The target was bacterial glutamyl-tRNA amidotransferase, possibly a single domain of it.

Target sequence: MITDTISQKIAEALKGKDELKVTTYRLLASALNYEFIAKQHKLTEEEEWVVVEREIKKRKEAIEAYEKAKAQDRADKEKEEMEILVKFLPKQLSDEEIEKIVKVALDKTKATSMSDMGKVMGLVMSQVKGKADGNKVLEIVKKNLAH

Starting binder: QSREEREERLELIQEYAEEQIKRAVDRLQAVKAAGGELPTPEQIMRMYNLTEKQVEEVFRRFRAQ

The two are predicted to dock like this:
Amino acid sequence: MITDTISQKIAEALKGKDELKVTTYRLLASALNYEFIAKQHKLTEEEEWVVVEREIKKRKEAIEAYEKAKAQDRADKEKEEMEILVKFLPKQLSDEEIEKIVKVALDKTKATSMSDMGKVMGLVMSQVKGKADGNKVLEIVKKNLAH
Amino acid sequence: QSREEREERLELIQEYAEEQIKRAVDRLQAVKAAGGELPTPEQIMRMYNLTEKQVEEVFRRFRAQ
Repeated sequence: MITDTISQKIAEALKGKDELKVTTYRLLASALNYEFIAKQHKLTEEEEWVVVEREIKKRKEAIEAYEKAKAQDRADKEKEEMEILVKFLPKQLSDEEIEKIVKVALDKTKATSMSDMGKVMGLVMSQVKGKADGNKVLEIVKKNLAH
Repeated sequence: QSREEREERLELIQEYAEEQIKRAVDRLQAVKAAGGELPTPEQIMRMYNLTEKQVEEVFRRFRAQ
């Protein structure tokens, strides 16, 4: 459970004078605390992974923005933070495993076109729960909706 | 969860709000420099876990630069 160990990781990073890990772990702990307050129950391991994936997505978007602006030092910091966060995720599903889940979701939702994308994505993402990258899932869903 | 645990967690979130505000301002500056479409206040609230008052401060600092 990430929530049960994050304070110890912060303490270890402080002792090692690893400022980047300290900052990254504190931001993750804040995101987990926000989610805990919103849900009003202890997070499951899968709910923690969803929080980690959201924090990773924020860094990916920031990297893209900083690189377009030629702010490479800021982009590099976000990349390092993202690499720290990825280590909290479980083993990732293969493309083949993701496609299996997508095909089942398409069948359950009766989805036939791009207008159904949000419904299909919602169902698939709830099942993969941090075991698959959202952009990769989207790519696979688009492939299976296209003729 | 107890009332005391909830209050402690809220205080932790507020303690880091300044860092989140700074990151949001930096993000807005980077998007503007690239000629991109700026995130809306509502998007910033979700991205950085900020209150409406804190998002007002983000845009105030952004416009002051």

All structures were computer-generated models, and all effects on binding were predicted from them rather than measured.

## Step 1: E19->Q + D26->S

In the binder's first helix, E19 grazed target L27 and D26 formed a salt bridge with target R74. The double mutant ranked lower than the start and was dropped. It had no reliable placement on the target; losing the salt bridge may have contributed.

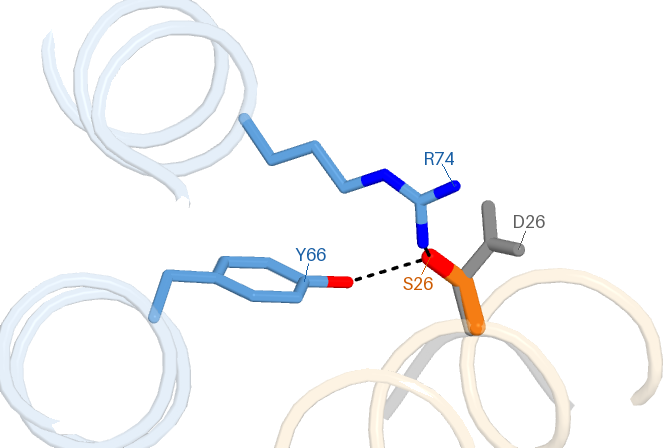
D26->S beside target Y66 and R74, with the old side chain gray, the new one orange and target residues blue. In every panel, a dashed line is a polar contact in that particular model; the text counts only contacts that most of the models share.

## Step 2: I13->V + D26->N

Binder I13, also in the first helix, brushed target S30, N33 and I37, while D26 paired with target R74. These mutations came out ahead in the prediction, giving the best design so far. V13 packed against target N33 and Y34. N26 lay against target Y66 and R74 and hydrogen-bonded to the latter, suggesting that a neutral amide could replace the charge.

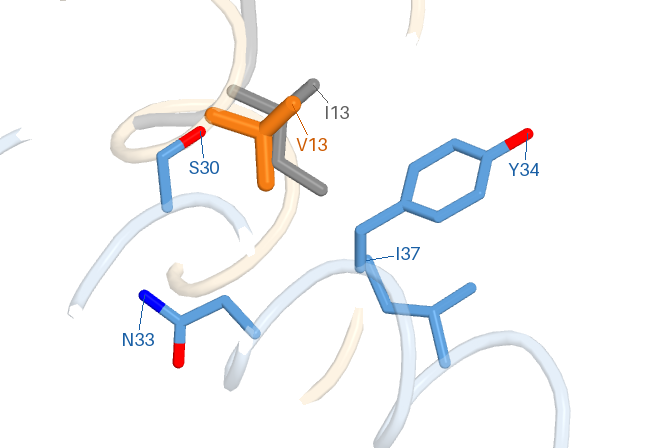
I13->V among target S30, N33, Y34 and I37.

## Step 3: L12->M

Binder L12 only just reached target N33. With methionine there, the modelled interaction got weaker, so leucine stayed. M12 met target A29 and binder Y16 gained hydrogen bonds to target E55 and K58, but binder V13 lost target Y34, and R27 traded target A65 for a salt bridge with E61. The lost packing may have outweighed the gains.

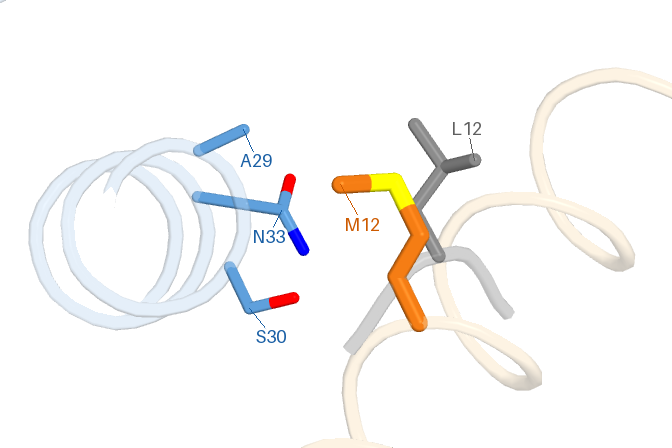
L12->M near target A29, S30 and N33.

## Step 4: V13->S + E19->Y + R46->D + N49->D

Binder V13 touched target N33 and Y34, and E19 touched target L27. R46, in the second helix, grazed target K58, while loop residue N49 rested on target Y34. The variant scored below the best design so far.

Y19 met target T23 and hydrogen-bonded to E81, and both aspartates engaged target K58, although D49 approached the like-charged target E55. S13 made no lasting contact, and binder R9 lost its hydrogen bond to target N33. Those losses or the repulsion could have been responsible.

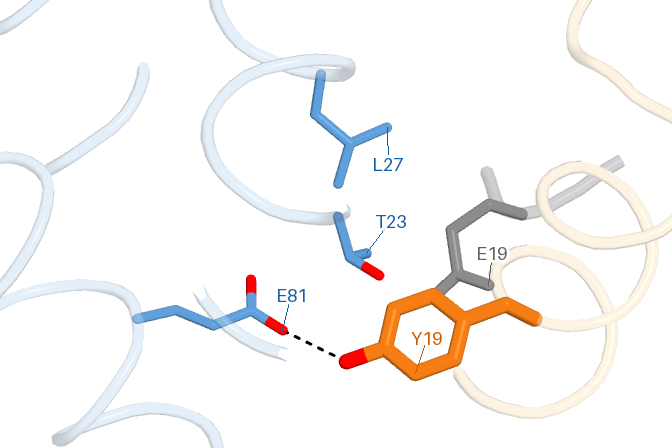
E19->Y with target T23, L27 and E81.

## Step 5: R9->K + V13->A + R27->Y + A30->Y

Along the binder's first helix, R9 hydrogen-bonded to target N33 and lay against F36 and I37, while V13 touched target N33 and Y34, R27 target A65, and A30 target Y66. The combination came out far behind in the prediction, with no dependable binding geometry. Shortening two contact residues while enlarging two others may have spoiled the fit of the helix.

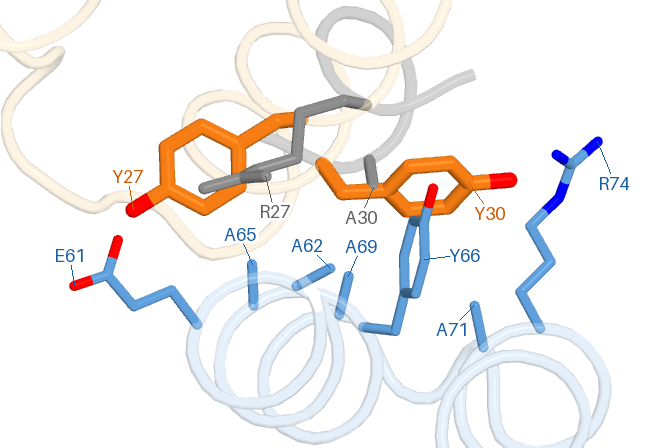
A30->Y + R27->Y facing target E61, A62, A65, Y66 and R74.

## Step 6: V13->N + R23->L

Binder V13 sat against target N33 and Y34. R23, further along the helix, touched target L27 and formed salt bridges with target E78 and E81, despite the target's positive R59 and K77 nearby. The mutant ranked far lower and could not be placed reliably. Leucine cannot form salt bridges, a likely cost, though the polar N13 may also have hurt.

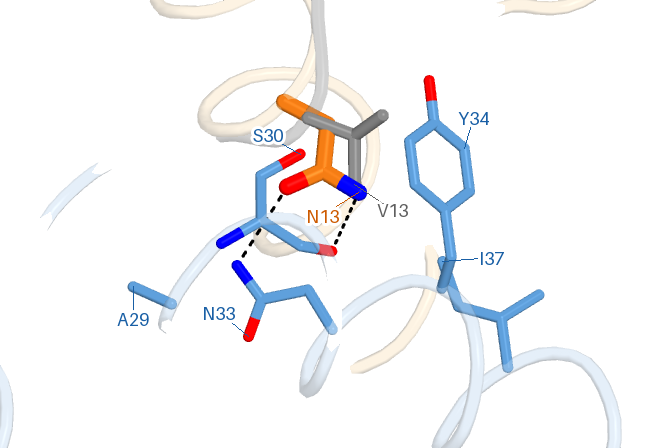
V13->N near target S30, N33, Y34 and I37.

## Step 7: R9->A + R23->W

Binder R9 held target N33, F36 and I37, and R23 bridged to target E78 and E81. Without these arginines, the modelled interaction got much weaker. No convincing complex emerged, plausibly because alanine lacked the reach of one and tryptophan the charge of the other.

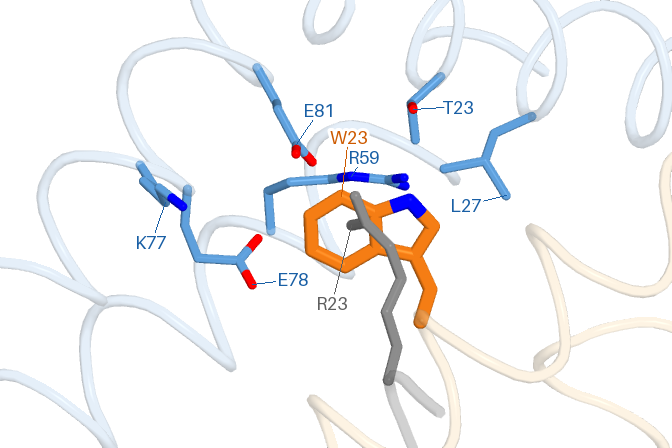
R23->W among target L27, R59, K77, E78 and E81.

## Step 8: R9->Q + E19->T

Binder R9 spanned target N33, F36 and I37, while E19 leaned on target L27. This pair scored far below the best design so far, and its position on the target was uncertain. Glutamine can donate hydrogen bonds but may have been too short to replace arginine; the effect of T19 was not separated.

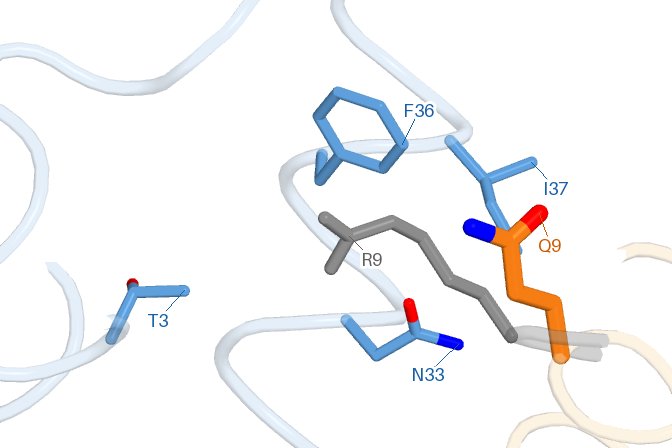
R9->Q with target T3, N33, F36 and I37.

## Step 9: Q1->W + L12->Y + Q20->F + N26->Q

The binder's terminal Q1 touched target F36, L12 grazed target N33, Q20 touched target L27, and N26 engaged target Y66 and R74. The variant ranked lower.

All three aromatics widened their contacts: W1 covered target F36, I37, Q40 and H41, Y12 added target A29 and S30, and F20 added target S30. Q26, however, lost target Y66 and the hydrogen bond to R74, which perhaps mattered more than the added surface.

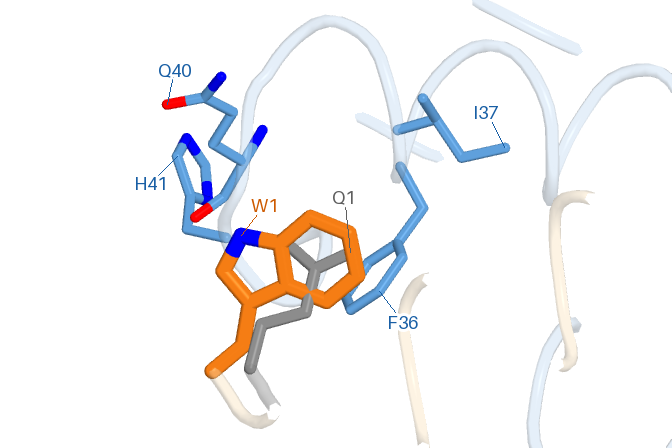
Q1->W beside target F36, I37, Q40 and H41.

## Step 10: R23->Y + A30->W

Binder R23 paired with target E78 and E81, and the small A30 sat against target Y66. The aromatic replacements came out far behind in the prediction and gave no trustworthy complex. Lost charge pairing, crowding at position 30, or both could account for this.

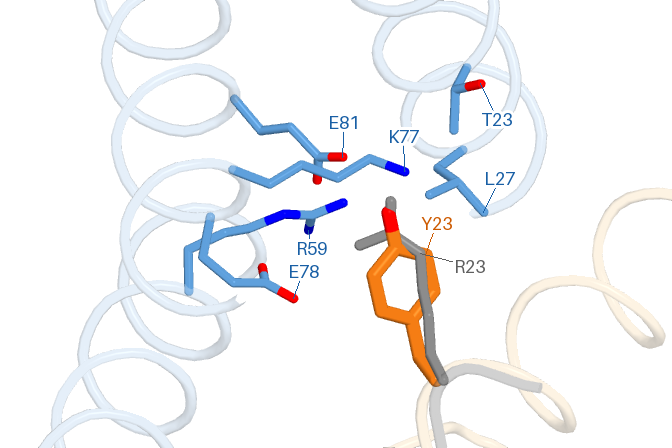
R23->Y, overlaid on the earlier design's pose, near target L27, R59, E78 and E81.

## Step 11: L10->V + E19->D + N26->V + R46->T

Binder L10 touched target I37, E19 touched target L27, N26 hydrogen-bonded to target R74, and R46 brushed target K58. The modelled interaction got weaker.

D19 and V26 preserved their packing, but V26 made no hydrogen bond, and V10 and T46 had no stable partners. New polar contacts, from binder E15 to target R26 and from binder Y16 to target E55 and K58, apparently did not compensate.

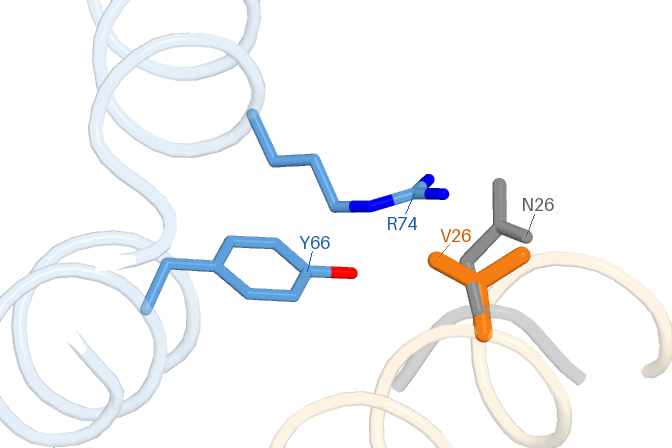
N26->V next to target Y66 and R74.

## Step 12: L12->M + V25->A + R27->L + G36->E

Binder L12 grazed target N33 and R27 rested on target A65; neither V25 nor loop residue G36 had a steady partner. This set ranked higher, and all four mutations were carried forward.

M12 packed against target A29 and N33, L27 against target A65 and Y66, and E36 against target K68. Binder Y16 gained a hydrogen bond to target E55, while N26 lost packing on target R74 but held it through a backbone hydrogen bond. Leucine plausibly suited its nonpolar neighbors. Since L12->M alone had ranked lower, the gain probably depended on its companions.

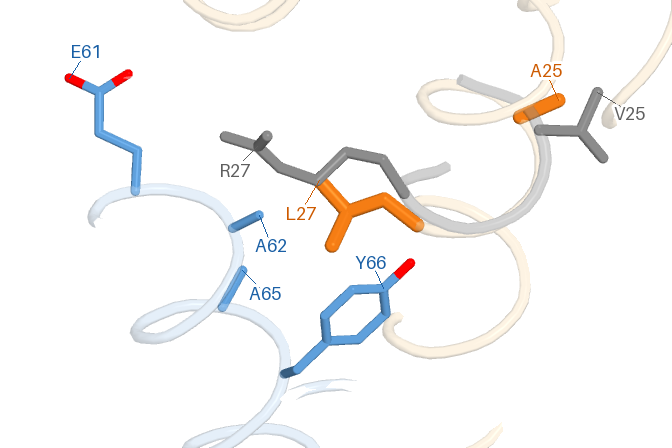
R27->L + V25->A with target E61, A62, A65 and Y66.

## Step 13: A30->L

Binder A30 now lay against target Y66 and R74. Leucine there scored far below alanine. It touched the same residues, but binder N26 lost its backbone hydrogen bond to target R74, suggesting that a bulky hydrophobic group disturbed the local fit.

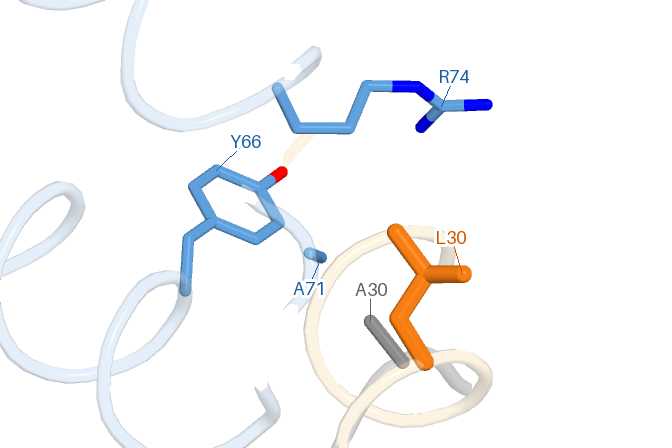
A30->L near target Y66, A71 and R74.

## Step 14: N26->D + L27->Y + M45->A + M47->F

Binder N26 bonded to target R74, and L27 touched target A65 and Y66. In the second helix, M45 had no regular contact and M47 touched target E61. The variant came out behind in the prediction.

D26 regained its salt bridge to target R74, Y27 covered target E61, A62 and A65, and F47 covered target K57, K58 and E61. Tyrosine had left target Y66, however, a possible cost.

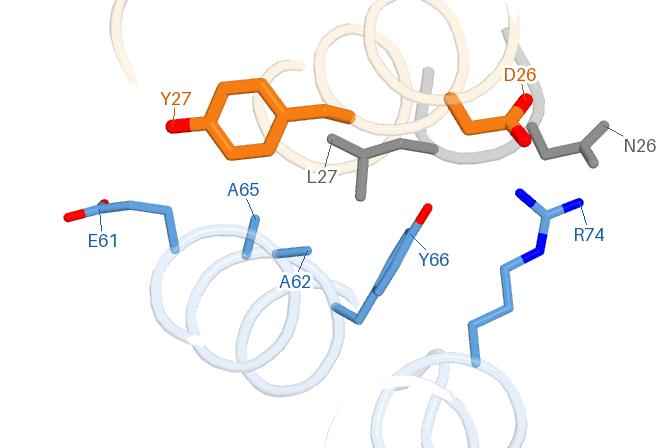
L27->Y + N26->D facing target E61, A62, A65, Y66 and R74.

## Step 15: A30->N

The methyl group of binder A30 faced target Y66 and R74. Asparagine ranked about level with it, and alanine was retained. N30 touched target Y66 and A71. Binder N26 again lost its backbone hydrogen bond, so that loss alone could not explain step 13; asparagine's flat, polar amide may simply have fitted more easily than leucine.

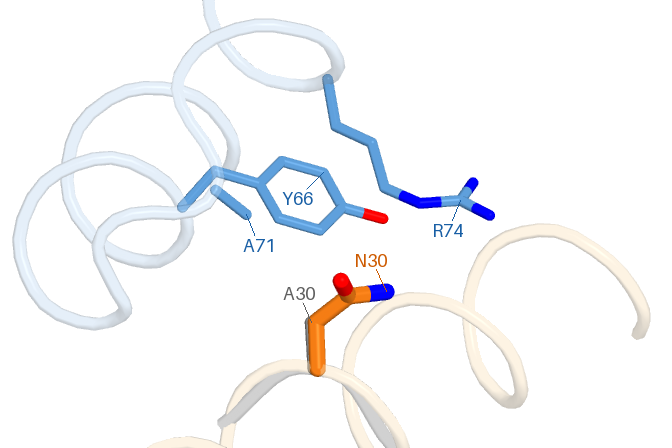
A30->N beside target Y66, A71 and R74.

## Step 16: R46->Y

Binder R46 made only glancing contact with target E61. The modelled interaction got weaker with tyrosine. Y46 merely skimmed target K57, K58 and E61, and these contacts did not explain the decline.

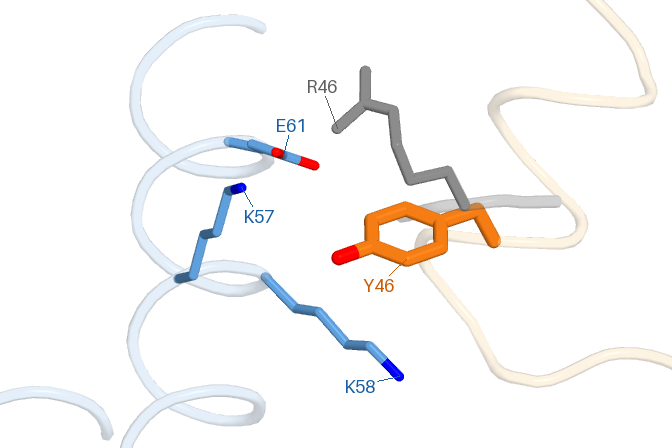
R46->Y near target K57, K58 and E61.

## Step 17: V13->I + N26->A + L27->Y + M47->F

Binder V13 touched target Y34, N26 bonded to target R74, L27 touched target A65 and Y66, and M47 touched target E61. Together the mutations ranked lower.

Y27 and F47 repeated their step 14 contacts, I13 shifted to target I37, and A26 only brushed target Y66. Binder R9 lost a backbone hydrogen bond to target N33, and M12 lost target A29. This loosening along the first helix may have outweighed gains such as a salt bridge from binder E36 to target K68.

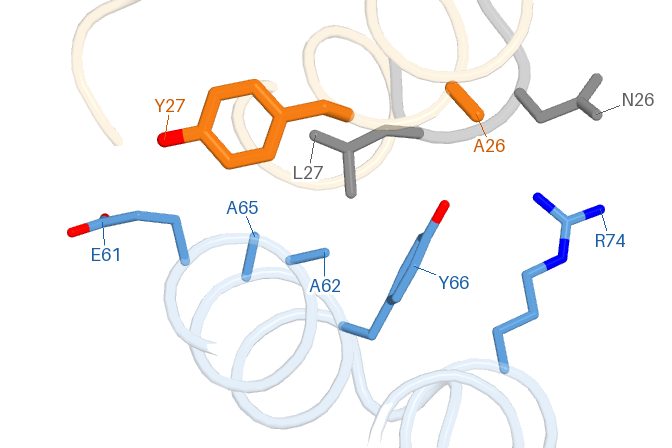
L27->Y + N26->A with target E61, A62, A65, Y66 and R74.

## Step 18: M12->H

Binder M12 lay across target A29 and N33. Histidine came out behind in the prediction. It scarcely reached target S30 and N33, probably because a rigid, polar ring could not follow the surface as flexible methionine did.

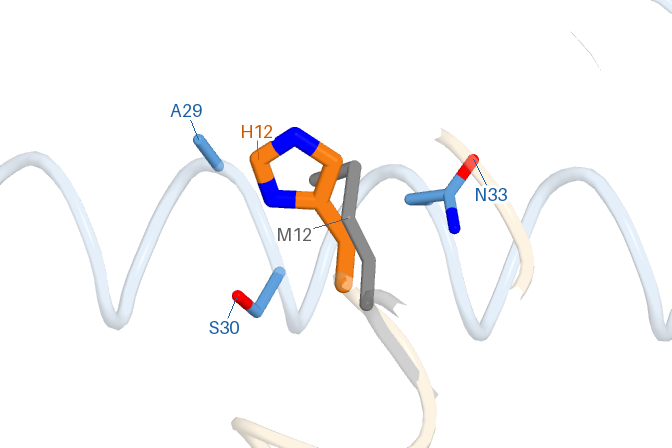
M12->H next to target A29, S30 and N33.

## Step 19: A34->G

At the end of the binder's first helix, A34 rested on target A69. Glycine scored above it and was kept. G34 itself hardly touched the target, but binder E36 gained target A69 and binder L27 gained target A62. Removing the methyl group may have let helix and loop settle closer.

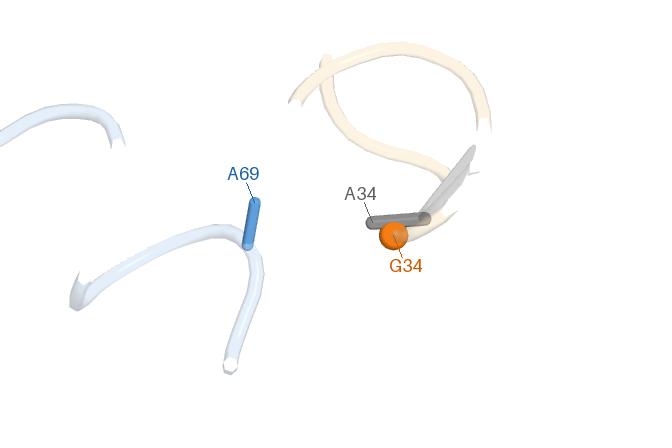
A34->G beside target A69.

## What the predictions favored

The best design overall came from step 19 and ranked far higher than the start. It carried L12->M + I13->V + V25->A + D26->N + R27->L + A34->G + G36->E.

Final binder: QSREEREERLEMVQEYAEEQIKRAANLLQAVKAGGEELPTPEQIMRMYNLTEKQVEEVFRRFRAQ

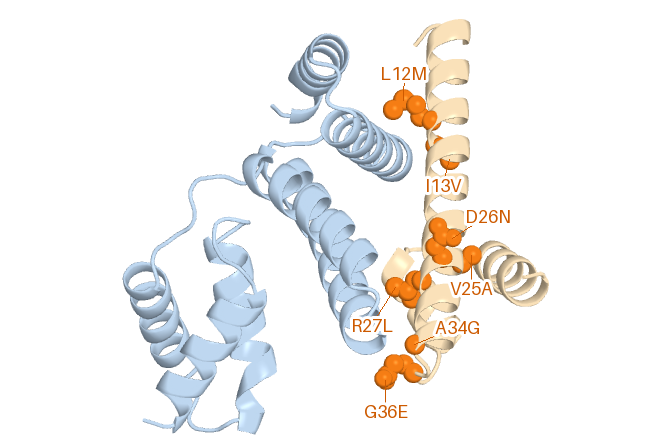
The final complex, with the target pale blue, the binder pale orange and side chains that differ from the start as orange spheres.

The binder's first helix carried most of the modelled interface. The predictions favored arginine at position 9, against target N33 and F36, and at 23, paired with target E78 and E81. Every variant lacking either fell far behind, although each included other mutations. Between them, V13 suited target Y34, and M12 outranked histidine against target A29 and N33. Binder E19 rested on target L27, while Y16, never mutated, packed against target L27, S30 and A31 and hydrogen-bonded to target E55 and K58.

Further along, the favored designs had asparagine at 26 for target R74, leucine at 27 for target A62, A65 and Y66, and glutamate at 36 for target K68 and A69, none tested alone. Single mutations supported alanine or asparagine at 30, glycine at 34, and arginine over tyrosine at 46.

The predictions argued against bulky hydrophobic residues at 30, giving up the hydrogen bond at 26, and adding aromatics simply to enlarge the interface: every variant that introduced one ranked lower, even when it touched more of the target.